Q: Which surface of the target does this binder cover?

A: It covers a face of an Acidobacteriota bacterium's diguanylate cyclase where strands and loops meet a helix. All structures and binding outcomes here are computer predictions, not measurements.

Q: The target sequence is: MLLDVDHFKQFNDSYGHEAGDIVLRELSGFLQSQIRREDIACRVGGEEFLLILPDTSLDVTRQRAEKLREESKRVSIQYGGRPLAGITLSMGVVVFPVHGTTCDVILRSADEALYQAKLQGRDCIVVAKPA

The binder, a nanobody, starts as: QVQLQESGGGSVQAGGSLKLSCAASGRISGILLIGWFRQAPGQDREFVATILSYGRTNYADSVKGRFTISRDNAKNTGYLQMNSLKPEDTAVYYCAAIVALSPTEFEAKLYWGQGTQVTVSS

The two are predicted to dock like this:
Amino acid sequence: MLLDVDHFKQFNDSYGHEAGDIVLRELSGFLQSQIRREDIACRVGGEEFLLILPDTSLDVTRQRAEKLREESKRVSIQYGGRPLAGITLSMGVVVFPVHGTTCDVILRSADEALYQAKLQGRDCIVVAKPA
Amino acid sequence: QVQLQESGGGSVQAGGSLKLSCAASGRISGILLIGWFRQAPGQDREFVATILSYGRTNYADSVKGRFTISRDNAKNTGYLQMNSLKPEDTAVYYCAAIVALSPTEFEAKLYWGQGTQVTVSS
Repeated sequence: MLLDVDHFKQFNDSYGHEAGDIVLRELSGFLQSQIRREDIACRVGGEEFLLILPDTSLDVTRQRAEKLREESKRVSIQYGGRPLAGITLSMGVVVFPVHGTTCDVILRSADEALYQAKLQGRDCIVVAKPA
Repeated sequence: QVQLQESGGGSVQAGGSLKLSCAASGRISGILLIGWFRQAPGQDREFVATILSYGRTNYADSVKGRFTISRDNAKNTGYLQMNSLKPEDTAVYYCAAIVALSPTEFEAKLYWGQGTQVTVSS
């Protein structure tokens, strides 16, 4: 699954880049705490993360993604002794091999699903269309 | 077993250029992502740039317009062209890659290189 922090540029514009860096560090720690030993969570952009969940069905992947989305709203972030506004995530979900059988196809499908999540109003999950 | 080998680091004066390479070797079905991260002494490892398998790139704000990431899929190699270097770019640069190990099971793992020193003097 591919995920992106909603409105992160606006967050940085309002609170400064140091606050944004704290948000990304706290989100990284949260994601690592939520995944299994065999899972991968990797930052792949300024505010974008890739999660890989081996041997996980579409239904379980959706359930875990929805839990991550809801729990991320509870990540408490403070900067300069003041609490920062909570964050939300938009997420694109794919499952091998239904949504592709190569790295290129899988990642394009996830990226398109993420884009659709943003178009649908953010703070949501979109499962990719079958390849 | 997959190994990442960085090369191309060294010393350069401010305003100069360097090109880093990251060559992946071993049993590789595909590479989902190649990225560069850097660490200055006494600091946390910082995101620099990534390139996905289909060519999408992302850069840290501090390097946008100066650094260009690319990849050669036939050689399983990623590149970071660093132009207009500044003393604050001085760090150990680490290559990272997420590698697919099986064409029939989407088994993927994250690998790191050992790092290459980049030093920019004023």

How do they meet?

A: Numbering runs sequentially along each chain, without an antibody scheme. Binder Leu33, Phe47, Thr50 and Asn58 gather around the target's Val44–Gly45 loop. The binder's CDR2 loop lies along the target helix spanning Cys103 to Asp111, while CDR3 reaches target Cys42, Phe96 and Ile106.

Q: Does the binder replacement p.Arg56Lys weaken or strengthen the grip?

A: Neither: the predicted grip is essentially unchanged, and the starting design remains the parent sequence. In CDR2, Arg56 forms salt bridges with target Glu48 and Asp111. Lysine keeps the positive charge, which may suffice, though its placement is uncertain.

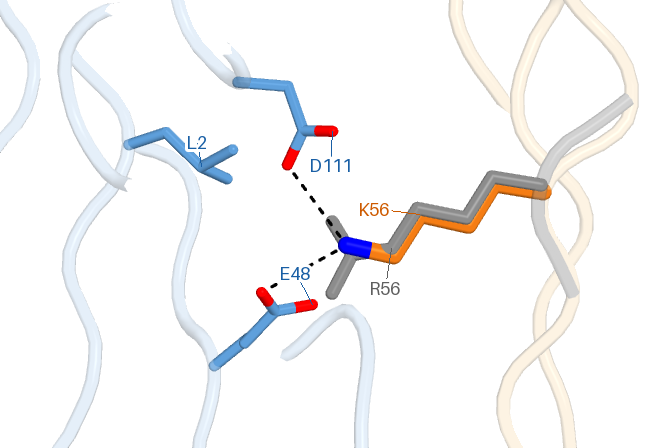
The p.Arg56Lys replacement, with the old side chain gray, the new one orange, and target Leu2, Glu48 and Asp111 blue. These views use one predicted model apiece and draw its polar contacts as dashes; some don't hold up in repeat predictions, and the text doesn't count them.

Q: Is p.Thr104Ala + p.Phe106Tyr better, worse or the same as the parent sequence?

A: Worse, by prediction. In CDR3, Thr104 only grazes target Phe96, while Phe106 rests against target Phe96 and Ile106. An added hydroxyl may suit that oily patch poorly, but the new contacts are unresolved and neither replacement is isolated.

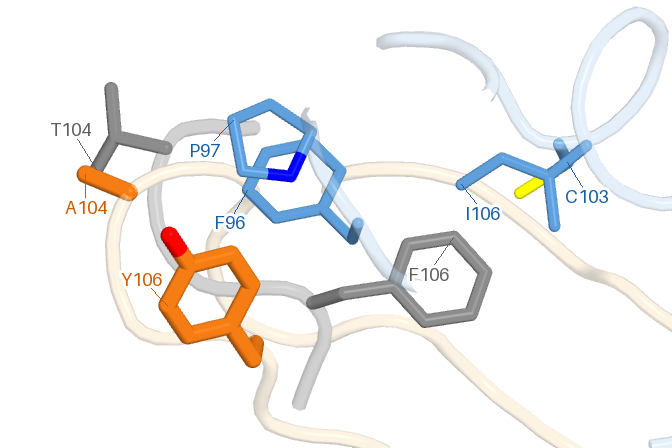
The p.Thr104Ala + p.Phe106Tyr replacements beside target Phe96, Pro97, Cys103 and Ile106.

Q: Is p.Leu33Ile + p.Ala100Phe a favourable change?

A: No, it is computed to be unfavourable. Leu33 in CDR1 touches target Val44, and Ala100 in CDR3 brushes target Cys103. Isoleucine branches closer to the backbone and phenylalanine adds bulk, so either might disturb the fit. Neither is reliably placed.

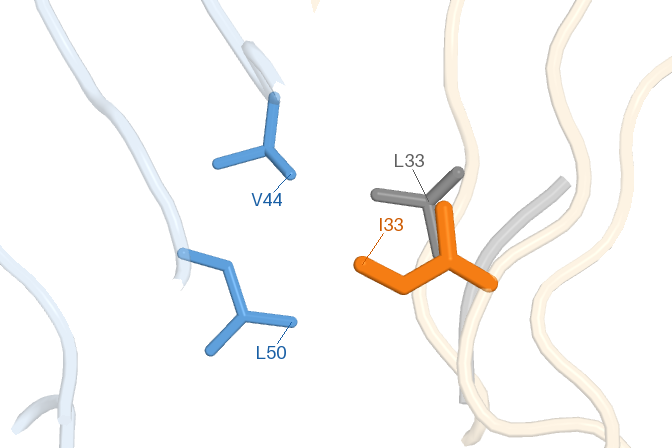
The p.Leu33Ile replacement beside target Val44 and Leu50.

Q: What does p.Ser53Tyr + p.Tyr54Gln do to the grip?

A: It weakens the predicted grip. In CDR2, Ser53 hydrogen-bonds to target Asp104, while Tyr54 lies against target Leu107 and Arg108 and hydrogen-bonds to Asp111. The new geometry is uncertain, but crowding at the first position or losing the ring at the second could loosen the hold on the helix.

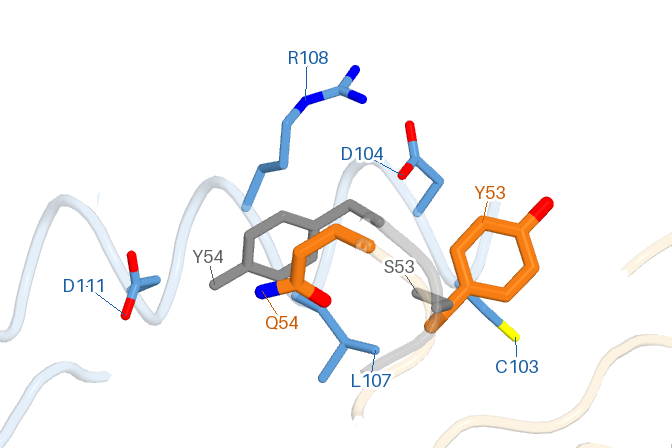
The p.Ser53Tyr + p.Tyr54Gln replacements beside target Cys103, Asp104, Leu107, Arg108 and Asp111.

Q: How does p.Thr50Asp + p.Ile98Arg compare with the parent sequence?

A: Its modelled binding is worse. Thr50 in CDR2 touches target Val44 and hydrogen-bonds to its backbone, and Ile98 in CDR3 meets Cys42 on a target strand. No dependable arrangement emerges, though both replacements bring charge to largely nonpolar contacts, where shedding water is probably costly.

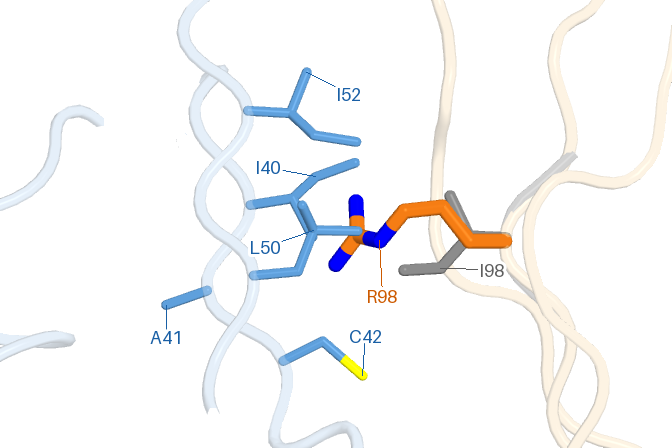
The p.Ile98Arg replacement, laid onto the earlier design's pose, beside target Ile40, Cys42, Leu50 and Ile52.

Q: Does p.Phe106Leu + p.Leu110Ile favour binding?

A: No, the prediction is unfavourable. In CDR3, Phe106 gives up the ring that meets target Phe96 and Ile106, while Leu110 hardly reaches target Ile40 to begin with. The smaller leucine may fill the ring's space poorly, but the new contacts are unclear and either replacement could be responsible.

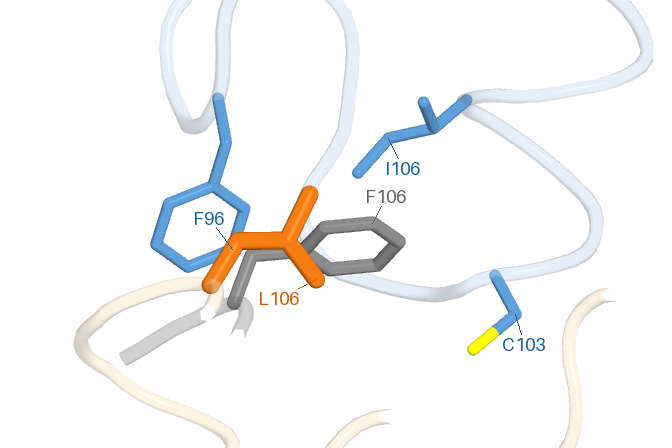
The p.Phe106Leu replacement beside target Phe96, Cys103 and Ile106.

Q: Does p.Asn58Lys + p.Leu110Val tighten or loosen the hold?

A: It loosens the computed hold. Asn58 in CDR2 hydrogen-bonds to the backbone of target Val44 and touches Gly45. Lysine may forfeit that bond and valine may fall short of target Ile40, but their positions are too uncertain to tell.

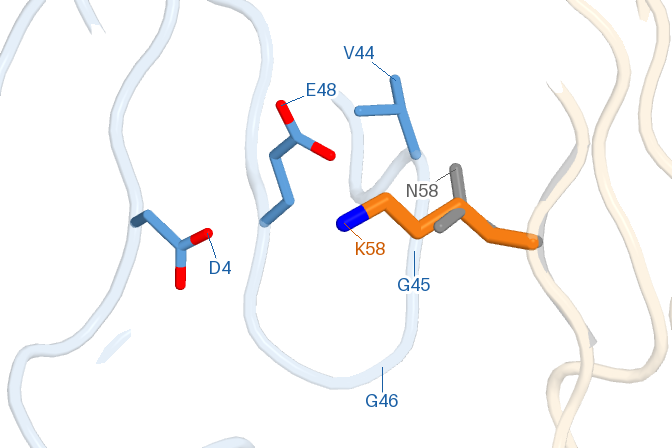
The p.Asn58Lys replacement, laid onto the earlier design's pose, beside target Val44, Gly45 and Glu48.

Q: Is p.Leu33Ile + p.Tyr54Gln better or worse than the parent sequence?

A: Worse, as modelled. It alters the contact with target Val44 and removes the ring from target Leu107 and Arg108, with neither new side chain clearly placed. Binder Ser53 and Ala100 are intact here, so this loss needs no added bulk at those positions.

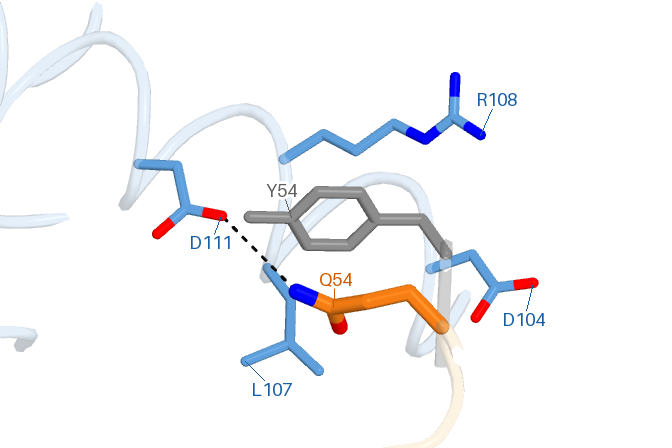
The p.Tyr54Gln replacement beside target Asp104, Leu107, Arg108 and Asp111.

Q: Is p.Leu33Val a helpful change?

A: It is predicted to be neutral, and is not carried forward. Valine's contacts are uncertain, but a smaller hydrophobic side chain seems able to stand in for leucine beside target Val44.

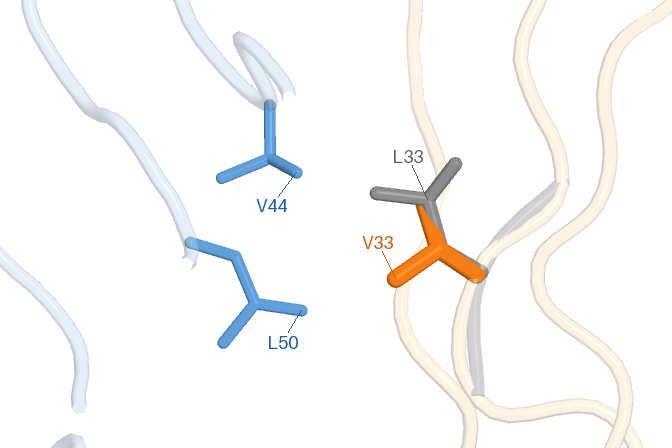
The p.Leu33Val replacement beside target Val44 and Leu50.

Q: How does p.Leu33Ile + p.Tyr54Leu affect the grip?

A: The expected grip weakens, and the new arrangement is unresolved. Leucine cannot reproduce tyrosine's hydrogen bond to target Asp111, which may matter. However, every design with isoleucine at binder position 33 fares worse, so the blame cannot be assigned.

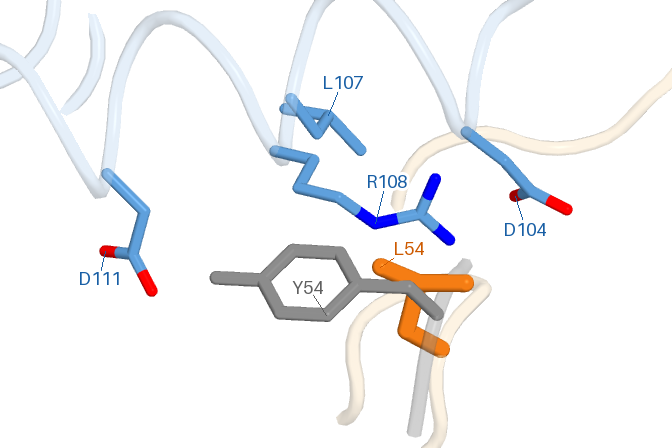
The p.Tyr54Leu replacement beside target Asp104, Leu107, Arg108 and Asp111.

Q: Where does p.Leu52Phe stand against the parent sequence?

A: Its predicted binding is far better, and it becomes the parent sequence. Leu52 in CDR2 has no consistent contact with the target, whereas phenylalanine reaches target Leu2, Val44 and Leu107. The larger ring probably fills a hydrophobic gap between strand, loop and helix. As the only replacement, it earns the credit.

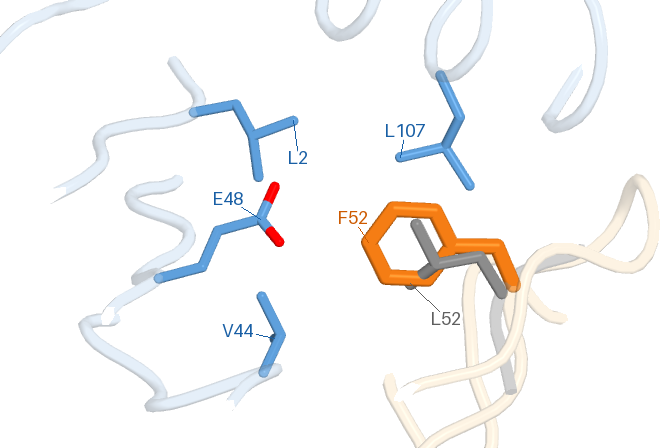
The p.Leu52Phe replacement beside target Leu2, Val44, Glu48 and Leu107.

Q: Is adding p.Asn58Arg + p.Glu105Pro favourable?

A: It is neutral in the prediction, so the parent sequence stays. Binder Arg58 keeps the contact with target Gly45 but trades asparagine's hold on Val44 for a salt bridge with Glu48. In CDR3, Glu105 skims target Phe96, and proline finds no lasting contact. Binder Ser53, Arg56 and Phe106 also lose their packing against target Cys103, Asp111 and Ile106 respectively, so gains and losses may cancel.

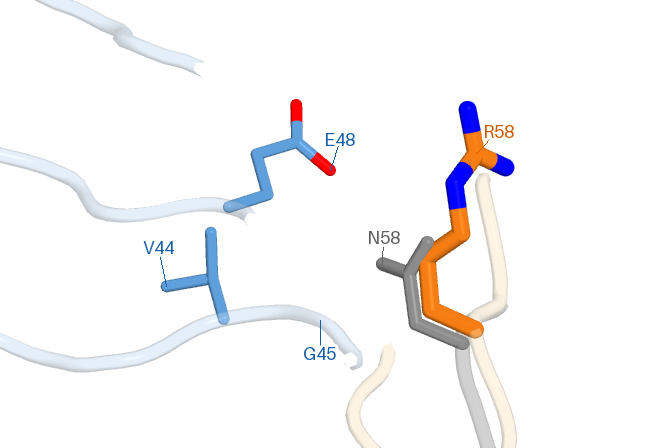
The p.Asn58Arg replacement beside target Val44, Gly45 and Glu48.

Q: Does p.Thr104Asn + p.Glu105Pro weaken or strengthen the grip?

A: It strengthens the modelled grip, and both replacements join Phe52 in the parent sequence. The old residues only graze target Phe96. Now Asn104 rests on it, and Pro105 nestles against target Phe96, Thr102, Cys103 and Ile106. Binder Ile98 gains target Ile40, and Phe106 gains target Ile52 and Val94, although binder Ser53 and Phe106 lose target Cys103 and binder Ala108 loses target Ile52.

Proline may stiffen the loop in a shape that fits. It makes no such contacts in the previous design, so its effect seems to depend on the accompanying replacement.

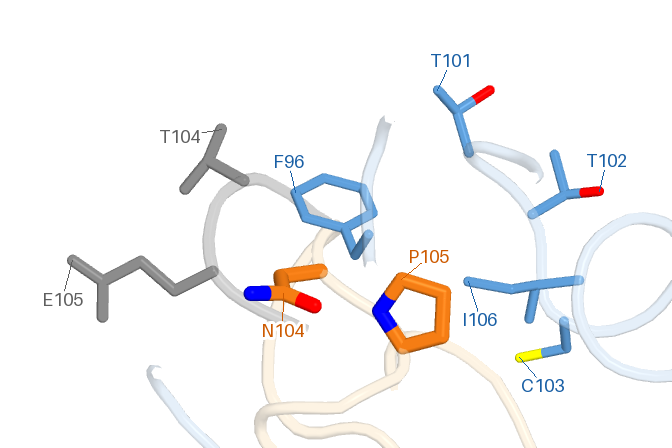
The p.Thr104Asn + p.Glu105Pro replacements, with the old binder laid onto the new pose, beside target Phe96, Thr102, Cys103 and Ile106.

Q: Is p.Ser29Phe + p.Asn58Arg better, worse or the same?

A: Better, as computed, and both are carried forward. Binder Arg58 again exchanges the hold on target Val44 for a salt bridge with Glu48, while binder Arg56 loses its packing against target Asp111. Neither serine nor phenylalanine at CDR1 position 29 steadily touches the target. The salt bridge may help, but it also appears in a neutral design, so the contacts do not fully explain the gain.

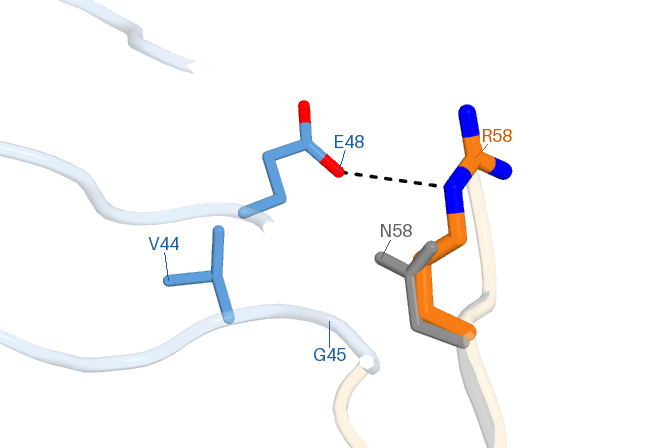
The p.Asn58Arg replacement beside target Val44, Gly45 and Glu48.

Q: Does p.Asn104Asp favour binding?

A: It is predicted to be neither favourable nor harmful, and asparagine stays. Both side chains lean on target Phe96, suggesting that their similar shape matters more here than charge.

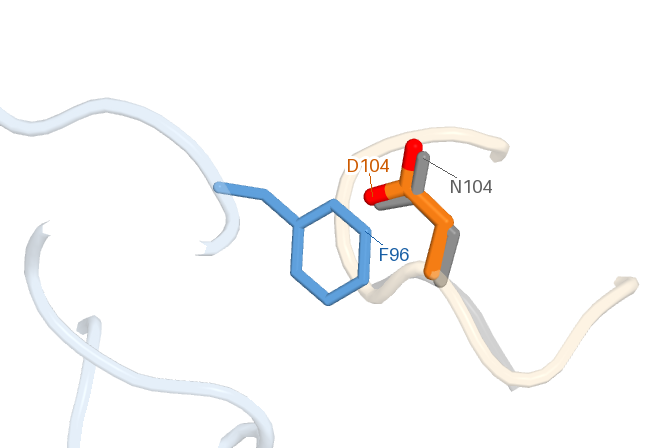
The p.Asn104Asp replacement beside target Phe96.

Q: Which design is best overall?

A: The one carrying p.Ser29Phe + p.Leu52Phe + p.Asn58Arg + p.Thr104Asn + p.Glu105Pro. Its predicted binding is far better than the starting design's, and its interface is modelled with confidence.

Its sequence is: QVQLQESGGGSVQAGGSLKLSCAASGRIFGILLIGWFRQAPGQDREFVATIFSYGRTRYADSVKGRFTISRDNAKNTGYLQMNSLKPEDTAVYYCAAIVALSPNPFEAKLYWGQGTQVTVSS

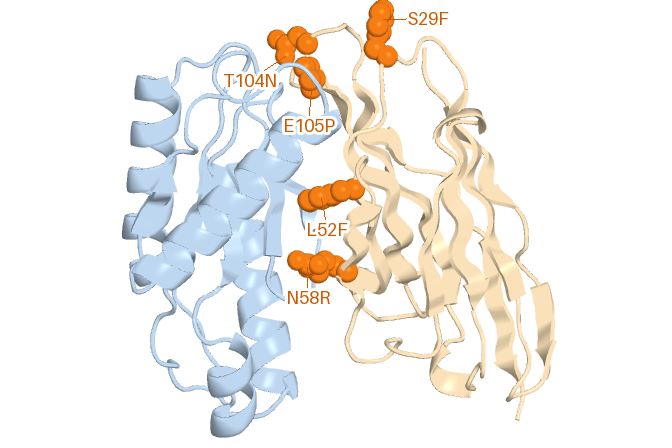
The whole final complex, with the target pale blue, the binder pale orange, and side chains that differ from the start as orange spheres.

Q: What does this target want from a binder?

A: The predictions favour a hydrophobic centre, most clearly phenylalanine at binder position 52, between target Val44 and Leu107. Binder Leu33, Phe47 and Thr50 also surround target Val44, and valine is tolerated at 33. In CDR3, they favour nonpolar Ile98 and Phe106 against the target's strands, with asparagine or aspartate at 104 and proline at 105 over target Phe96.

Around that centre, they favour partners for the target's acidic residues: binder Ser53 and Tyr54 hydrogen-bonding to target Asp104 and Asp111, a positive charge at binder position 56, and possibly arginine at 58 facing target Glu48.

They discourage charge at binder positions 50 and 98, bulk at 53 and 100, isoleucine at 33, lysine at 58, and replacing Tyr54, Phe106 or Leu110. Each warning comes from paired replacements, so each remains tentative.